# Antibody Fv designs against chickpea dynein light chain

The target was dynein light chain from Cicer arietinum.

Target sequence: MTKTKRKKNASEDPTENPISMSPPPPSSPQRPSDPPKKIIIINADMGRDMQWEAFDISVTVFEHFSEDRTIAEEIKSEFDRIYGPTWHCIVGRNFGSFVTHKPNHFVYFYLERKAVLLFKYG

Starting Fv, numbered sequentially along each chain: VH: QVQLKQSGPGLVQPSQSLSITCTVSGFSLSSYYIHWVRQSPGKGLEWLGVIGAYGLTEYNTPFTSRLSINKDNSKSQVFFKMNSLQSNDTAIYYCARDGDSPGEGLAYWGQGTLVTVSA VL: DILLTQSPVILSVSPGERVSFSCRASQSIDNSLHWYQQRTNGSPRLLIKYATTLQSGIPSRFSGSGSGTDFTLSINSVESEDIADYYCQQTFDRPYTFGAGTKLELK

Co-folded model of the target and the binder:
């Protein structure tokens, strides 16, 4: 039986409640570091490996696409494929949110300067 | 059938670097993570890091300054490089894959690469 | 880092006996605990995932139990092929960590 959980993901500044994730380290200690991909977790109800999957997908999707709707669609589609439907994804800046989600299936994070809201419901 | 094959054993001088290639078959690197684990008499089994299906890496804290993991999906190869080796880096190094989902245990392992760092 | 403490260091048993391996975590890891067998000169072999789930191809004499901080691997009737080192591993958080192992030997 799946529990439904509501989370308030108002348009908070990502620096107010940072949950820091380690960025990928540089590929070599002799180089100046490659620019790190900065991920700041704002709120999560999700296992650590599933969160990391969201980050792995998102870093690549952000590199290939610039339109927020396309980014959200790609991330949602991959999570539907890996973890089963139905996932929802919202990407953008300066938005408020309040959603209901399945327990252990919610993450809200910043990648660079854009928010990614990803959760399962339905 | 899933297989992970590692490049052969190595003798490494102190302060030099270690390179191991893990060649995979029976699955796509674009769909699975590859982890690296070493085994030494002093510290036993030790998780070193991971490269994700889309290329994100994470390294265990003691290794962040000297470890890099890269891959080439089209060649089905994962490349492990560690710099500045010392004698306590003598170990068997493994590449390994999760089962069907991340975090459910390392179901498939390479044969291991014995790396000896001379005194 | 999450510490996994395995006990005892060595188990000496006769063939056909039941044996149990203990793994204790330094914090709750829910059921994110996995068990491996490693024979001499072999790579680790996954036996049990998520504390209780038998990996495909593993004989049914192996079983796992526990959650939270205390976990047990059991072999209900030890066979000579079971001579190996046994390790627990957690995937609750990064870095993944392993126990120091328990050696199983037959008398």
């Amino acid at each position: 039986m799946t529990k439904t959980k509501r989370k308030k993901n108002a348009s908070e500044d990502p620096t107010e409640n940072p949950i820091s994730m380690s960025p990928p380290p540089p590929s070599s200690p002799q180089r100046p570091s490659d620019p790190p991909k900065k991920i700041i977790i704002i709120n999560a109800d999700m296992g650590r490996d599933m969160q990391w999957e969201a980050f792995d997908i998102s870093v690549t999707v952000f590199e290939h696409f610039s339109e927020d709707r396309t980014i959200a669609e790609e991330i949602k589609s991959e999570f539907d494929r890996i973890y089963g439907p139905t996932w929802h994804c919202i990407v953008g800046r300066n938005f408020g949110s309040f959603v209901t989600h399945k327990p252990n299936h919610f993450v809200y994070f910043y990648l660079e300067r854009k928010a990614v809201l990803l959760f399962k419901y339905g | 059938q899933v297989q992970l094959k590692q490049s052969g054993p190595g003798l490494v001088q102190p302060s030099q670097s270690l390179s191991i290639t893990c060649t995979v078959s029976g699955f796509s690197l674009s769909s699975y993570y590859i982890h690296w684990v070493r085994q030494s008499p002093g510290k036993g089994l030790e998780w070193l890091g991971v490269i994700g299906a889309y290329g994100l890496t994470e390294y265990n804290t003691p290794f962040t300054s000297r470890l890099s993991i890269n891959k080439d999906n089209s060649k089905s190869q994962v490349f492990f490089k560690m710099n500045s080796l010392q004698s306590n880096d003598t170990a068997i190094y493994y590449c390994a894959r999760d089962g069907d989902s991340p975090g459910e245990g390392l179901a498939y392992w390479g044969q291991g690469t014995l790396v000896t760092v001379s005194a | 880092d999450i510490l996994l403490t395995q006990s005892p260091v060595i188990l000496s048993v006769s063939p056909g006996e039941r044996v149990s391996f203990s793994c204790r975590a330094s914090q709750s890891i829910d059921n994110s605990l996995h068990w491996y067998q490693q024979r001499t000169n072999g790579s680790p072999r996954l036996l049990i995932k998520y504390a209780t789930t038998l990996q495909s191809g593993i004989p049914s004499r192996f079983s796992g139990s526990g959650s939270g901080t205390d976990f047990t691997l059991s072999i209900n009737s030890v066979e000579s092929e079971d001579i190996a080192d046994y390790y627990c591993q957690q995937t609750f958080d990064r870095p993944y960590t392993f126990g120091a192992g328990t050696k199983l030997e037959l008398k």

All structures and binding outcomes described here were computed, and none was measured.

## CDR-H2 and CDR-H3

The first candidate was heavy-chain Y54H, with the starting design as the reference. Tyr54, in CDR-H2, lay against target Asp56, Ile57, Thr60 and Glu78. It hydrogen-bonded to Glu78 and, through its backbone, to Asp56 and Thr60. The reference was predicted to remain the better binder. In a shifted pose, His54 lost all contact with Glu78 and the backbone bond to Thr60. The shorter ring probably could not span the distance that tyrosine and its hydroxyl had covered.

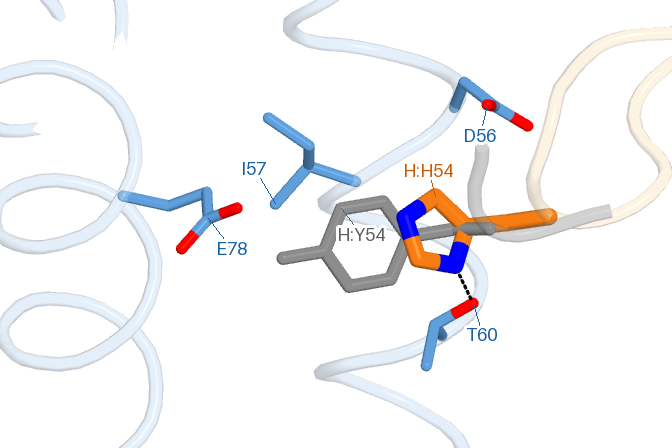
Heavy-chain Y54H near target Asp56, Ile57, Thr60 and Glu78, with the old side chain gray, the new one orange and target residues blue. These views use one predicted model apiece and draw its polar contacts as dashes; only those that persist from model to model count as bonds in the text.

Heavy-chain S101I replaced a CDR-H3 serine that had no steady contact with the target. The variant was predicted to engage the target more strongly than the reference did, and it became the new reference. Ile101 settled against target Tyr83, while the pose moved and heavy-chain Pro102 left target Asp49. Covering an aromatic ring with a hydrophobic side chain likely outweighed that loss.

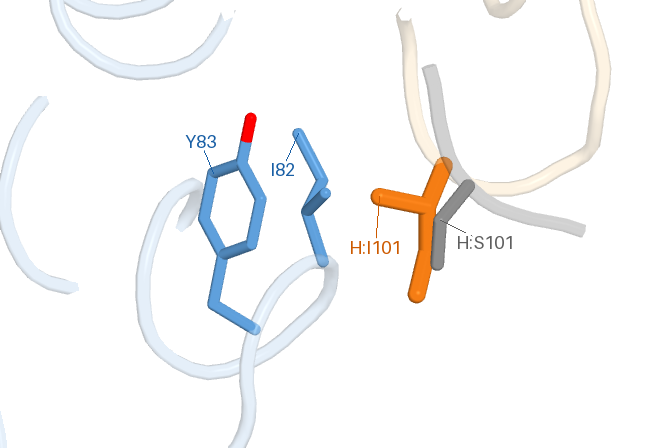
Heavy-chain S101I near target Ile82 and Tyr83.

Heavy-chain A53V enlarged a CDR-H2 residue whose backbone hydrogen-bonded to target Asp56. Predicted affinity fell far below that of the reference. The pose shifted but Val53 kept the bond, so the contacts did not explain the drop. A branched side chain may have fitted poorly in this stretch of the loop.

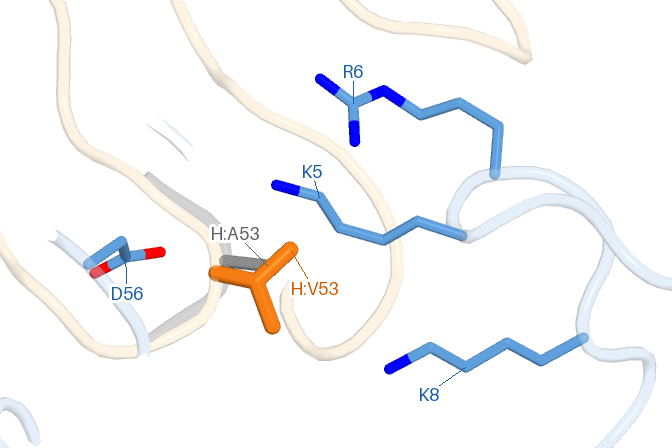
Heavy-chain A53V with target Lys5, Arg6, Lys8 and Asp56, the old binder laid onto the new pose.

## CDR-L3 and the surface around target Trp52

Light-chain D93Y + Y96K changed two CDR-L3 residues. Asp93 had formed a salt bridge with target Arg48, and Tyr96 had rested against target Asp49 and hydrogen-bonded to it. For predicted binding, this candidate lost by a wide margin.

Tyr93 only grazed Arg48, while Lys96 formed a salt bridge with Asp49. In the altered pose, heavy-chain Gly103 and light-chain Asp30 gained hydrogen bonds to target Asp49 and Asn104, respectively. However, heavy-chain Asp98 came close to the like-charged Asp49, and heavy-chain Tyr54 lost its backbone bond to target Thr60 and its packing against Glu78. The new contacts apparently did not repay the disruption, though neither replacement could be blamed individually.

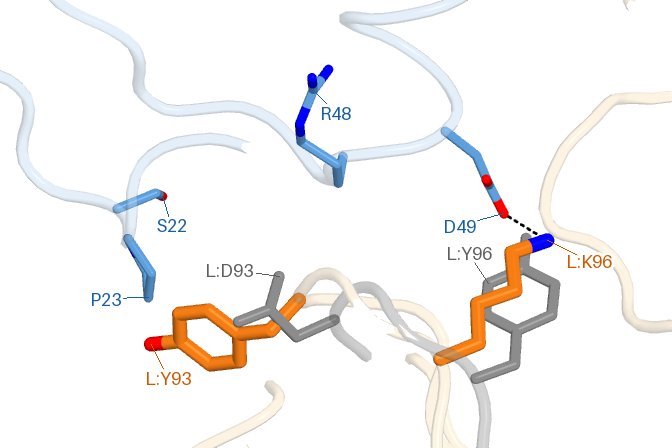
Light-chain D93Y + Y96K with target Ser22, Pro23, Arg48 and Asp49.

Heavy-chain T57Y + E58M altered neighboring CDR-H2 residues. Thr57 had only brushed target Trp52, whereas Glu58 had packed against it and accepted a hydrogen bond from it. The prediction was a much worse binder. The complex could not be modelled with confidence, so no new contacts could be assigned. Methionine is a poor substitute for a carboxylate as a hydrogen-bond acceptor, but the added bulk of tyrosine could also have mattered.

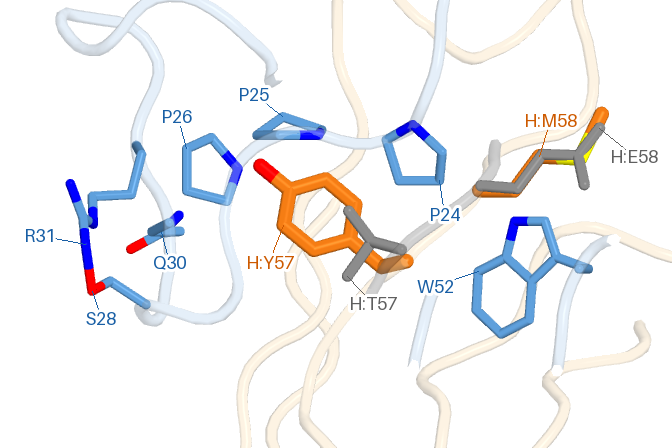
Heavy-chain T57Y + E58M with target Trp52 and nearby residues including Pro24, Pro25, Pro26 and Arg31.

## CDR-H1 and its neighbors

Heavy-chain S31R + A53S combined replacements in CDR-H1 and CDR-H2. Ser31 had made no lasting target contact, and Ala53 had provided a backbone bond to target Asp56. Predicted recognition of the target improved over the reference, and both replacements were carried forward.

The pose adjusted, Ser53 kept the backbone bond, and Arg31 lay against target Arg81. Arginines can stack despite their shared charge, which may have helped here. Serine, being small and unbranched, may have fitted where valine had not. The gain could not be divided between the two.

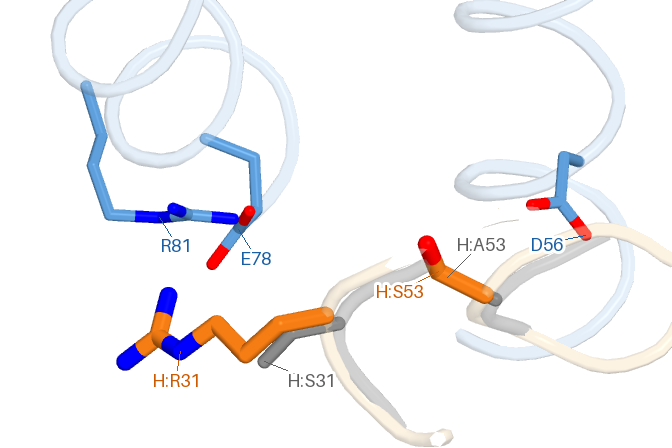
Heavy-chain S31R + A53S with target Asp56, Glu78 and Arg81.

Next came heavy-chain Y33H + I101S. Tyr33, in CDR-H1, had packed against target Trp52 and Glu53 and hydrogen-bonded to Glu53, while Ile101 had covered target Tyr83. The reference was expected to bind better than this candidate. With the pose shifted, His33 kept the Trp52 contact and the hydrogen bond but no longer packed against Glu53. Ser101 left Tyr83 and barely reached target Ile82. Given the earlier gain from isoleucine, its removal was the likelier cause.

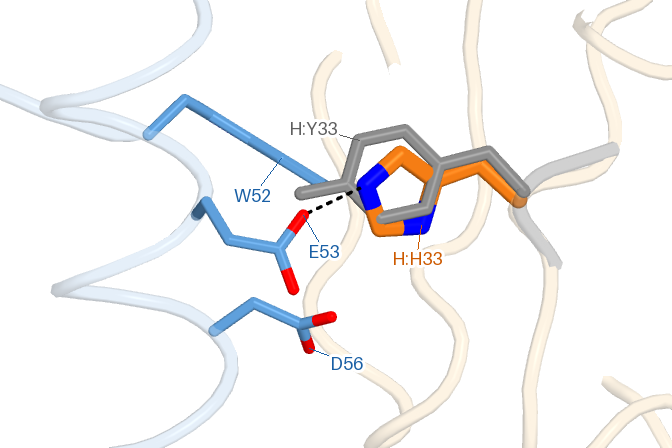
Heavy-chain Y33H with target Trp52, Glu53 and Asp56, the old binder laid onto the new pose.

Heavy-chain Y33H was then tried alone, again replacing the tyrosine that touched target Trp52 and Glu53. This variant was predicted to engage the target about as strongly as the reference, which stayed in place. His33 again retained the Trp52 contact and the bond to Glu53, and the shifted pose gave heavy-chain Ser53 a side-chain hydrogen bond to target Asp56. A smaller hydrogen-bond donor thus seemed sufficient at position 33, which pointed to I101S as the source of the previous loss.

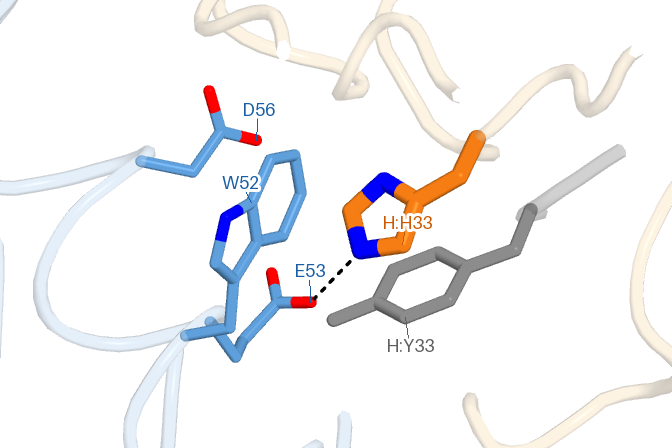
Heavy-chain Y33H with target Trp52, Glu53 and Asp56.

Heavy-chain Y33L + light-chain T91K replaced the same tyrosine beside target Trp52 and Glu53, along with a CDR-L3 threonine that scarcely touched target Asp49. Computed affinity was greatly diminished versus the reference.

Leu33 packed against Asp49 and Glu53 but left Trp52, and its side chain could not donate a hydrogen bond. Lys91 formed a salt bridge with Asp49, and heavy-chain Ser53 gained bonds to Glu53. As the pose moved, heavy-chain Asp98 approached Asp49, heavy-chain Arg31 stopped packing against target Arg81, and heavy-chain Tyr54 lost its Thr60 backbone bond and Glu78 packing. This resembled the candidate containing light-chain Y96K, suggesting that a lysine reaching for Asp49 might pull the interface out of register. Neither lysine was tested alone.

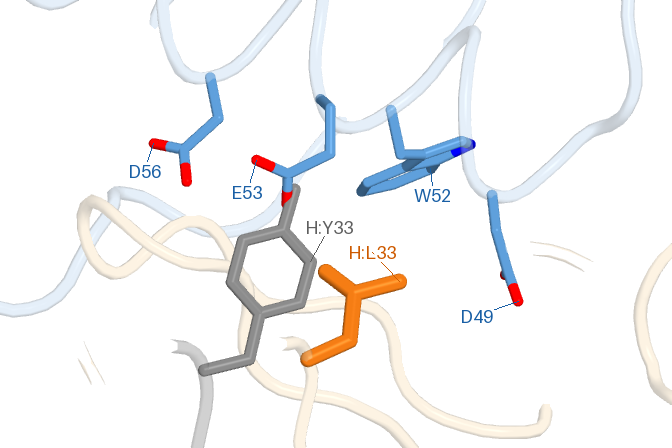
Heavy-chain Y33L with target Asp49, Trp52, Glu53 and Asp56.

## CDR-H2 with the CDR3 loops

Heavy-chain L56V + G103K shortened a CDR-H2 leucine and added a charge to CDR-H3. Leu56 had nestled against target Met21, Trp52, Phe55 and Asp56, with a backbone bond to Asp56. Gly103 had been at the very edge of target Asp49. The pair was a heavy loser for predicted binding, and no reliable pose emerged. Valine may have been too short to fill the aromatic patch, or the loop may have needed glycine's flexibility and small size.

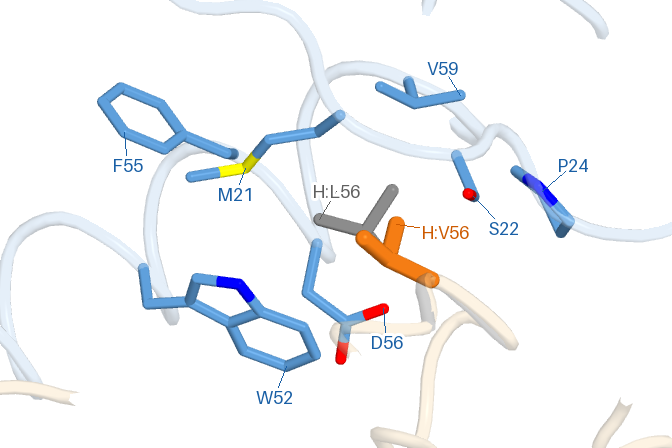
Heavy-chain L56V with target Met21, Trp52, Phe55 and Asp56, the variant laid onto the earlier design's pose.

Heavy-chain Y54R + light-chain R94Y exchanged residue types at two contact points. Tyr54 had spanned target Asp56, Ile57, Thr60 and Glu78, while Arg94, in CDR-L3, had formed a salt bridge with target Asp49 and leaned on Trp52. The result was a far weaker predicted binder, whose placement on the target was too uncertain to interpret. Giving up a well-packed ring and a salt bridge together was a plausible cause, with the share of each unknown.

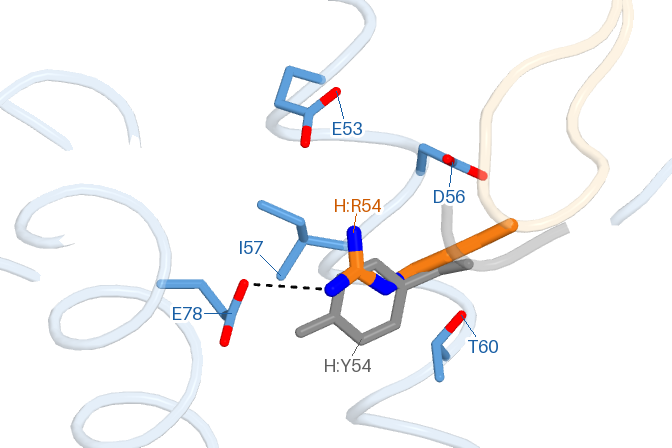
Heavy-chain Y54R with target Glu53, Asp56, Ile57, Thr60 and Glu78.

Heavy-chain S53R + light-chain R94K replaced the serine whose backbone bonded to target Asp56 and the arginine that contacted target Asp49 and Trp52. Modelled recognition was much poorer than in the reference.

In a changed pose, Arg53 kept the backbone bond, packed against target Glu53 and Ile82, and formed a salt bridge with Glu53, but it also approached the positively charged target Arg81. Heavy-chain Ile101 gained contact with Ile82. Lys94 preserved the Asp49 salt bridge but lost Trp52. Crowding or repulsion at position 53, or the loss of arginine's flat group against the tryptophan, could have outweighed the added contacts.

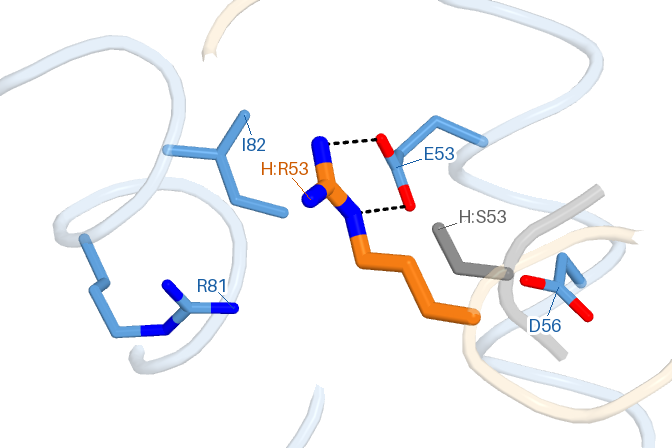
Heavy-chain S53R with target Glu53, Asp56, Arg81 and Ile82.

## Around target Glu53, Trp52 and Tyr83

Heavy-chain Y33N + light-chain D30S replaced the tyrosine against target Trp52 and Glu53 and a CDR-L1 aspartate with no steady target contact. This candidate was predicted to outperform the reference and took its place.

Asn33 gave up the ring's packing but kept a hydrogen bond to Glu53, and Ser30 remained out of steady contact. The pose shifted, and heavy-chain Pro102 now sat against target Glu53, Ile82 and Tyr83. The smaller donor may have let CDR-H3 move closer, while removing a negative charge may have suited this largely acidic surface. Neither effect was isolated.

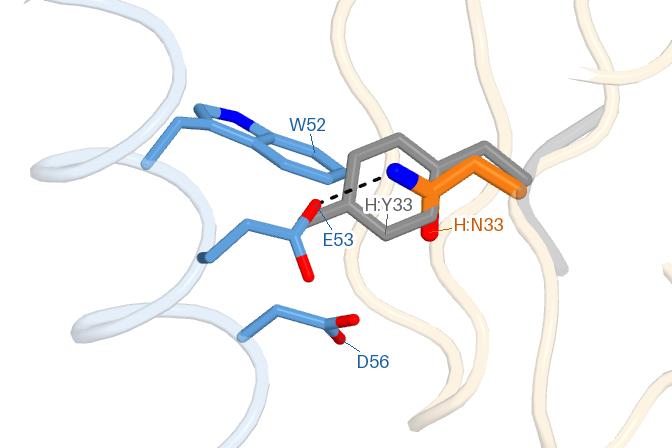
Heavy-chain Y33N with target Trp52, Glu53 and Asp56.

Heavy-chain E58D + I101S shortened the glutamate that packed against and hydrogen-bonded to target Trp52, and removed the isoleucine on target Tyr83. The variant was predicted to engage the target less strongly than the reference did. In the shifted pose, Asp58 still touched Trp52 but lost the hydrogen bond, probably for lack of reach. Ser101 bonded to the backbone of target Ile82 and left Tyr83. Serine had been unfavorable there before, so the cost of E58D itself remained uncertain.

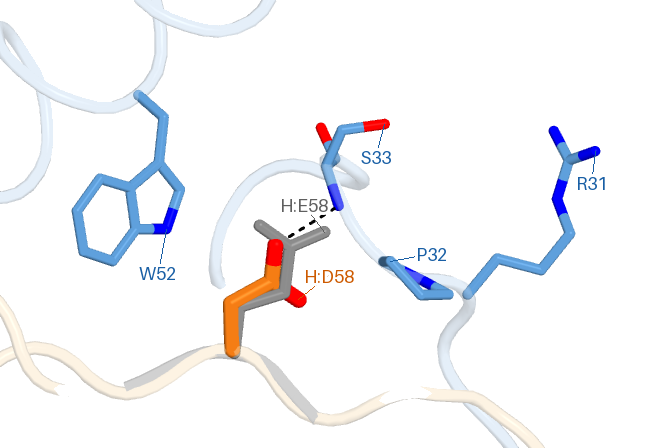
Heavy-chain E58D with target Arg31, Pro32, Ser33 and Trp52, the old binder laid onto the new pose.

## The resulting complex

The best design carried heavy-chain S31R + Y33N + A53S + S101I and light-chain D30S. It was predicted to bind far better than the starting Fv, with a confidently modelled interface.

Final Fv: VH: QVQLKQSGPGLVQPSQSLSITCTVSGFSLSRYNIHWVRQSPGKGLEWLGVIGSYGLTEYNTPFTSRLSINKDNSKSQVFFKMNSLQSNDTAIYYCARDGDIPGEGLAYWGQGTLVTVSA VL: DILLTQSPVILSVSPGERVSFSCRASQSISNSLHWYQQRTNGSPRLLIKYATTLQSGIPSRFSGSGSGTDFTLSINSVESEDIADYYCQQTFDRPYTFGAGTKLELK

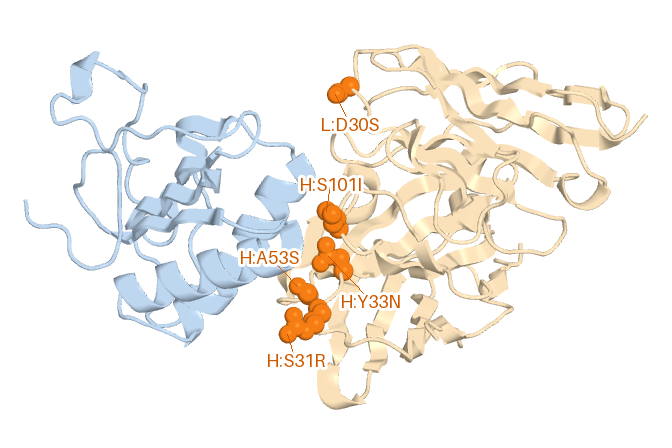
The whole final complex, with the target pale blue, the binder pale orange and side chains that differ from the start as orange spheres.

## What the predictions favored

The favored designs gripped a helical face of the target. Heavy-chain residues 53 to 56 presented their backbone to target Asp56, and Tyr54 reached across Ile57 and Thr60 to Glu78. Target Trp52 was surrounded by heavy-chain Val50, Leu56 and Glu58 and light-chain Arg94. Light-chain Asp93 paired with target Arg48, and light-chain Arg94 and Tyr96 held target Asp49.

The clearest single-position preferences were on the heavy chain: tyrosine over histidine at 54, hydrophobic isoleucine over serine at 101 beside target Tyr83, and alanine over valine at 53. The better designs kept position 53 small, as alanine or serine, and had a hydrogen-bond donor at heavy-chain 33 for target Glu53, with no need for a ring. Heavy-chain Arg31 against target Arg81 was compatible with better predicted binding despite the like charges.

The predictions argued against bulk at heavy-chain 53, weakening the contacts around target Trp52, and adding lysines near target Asp49, although most of that evidence came from paired replacements. Every candidate that gained a new salt bridge was predicted to bind much worse, so preserving the existing packing and hydrogen bonds appeared more valuable than adding charge pairs.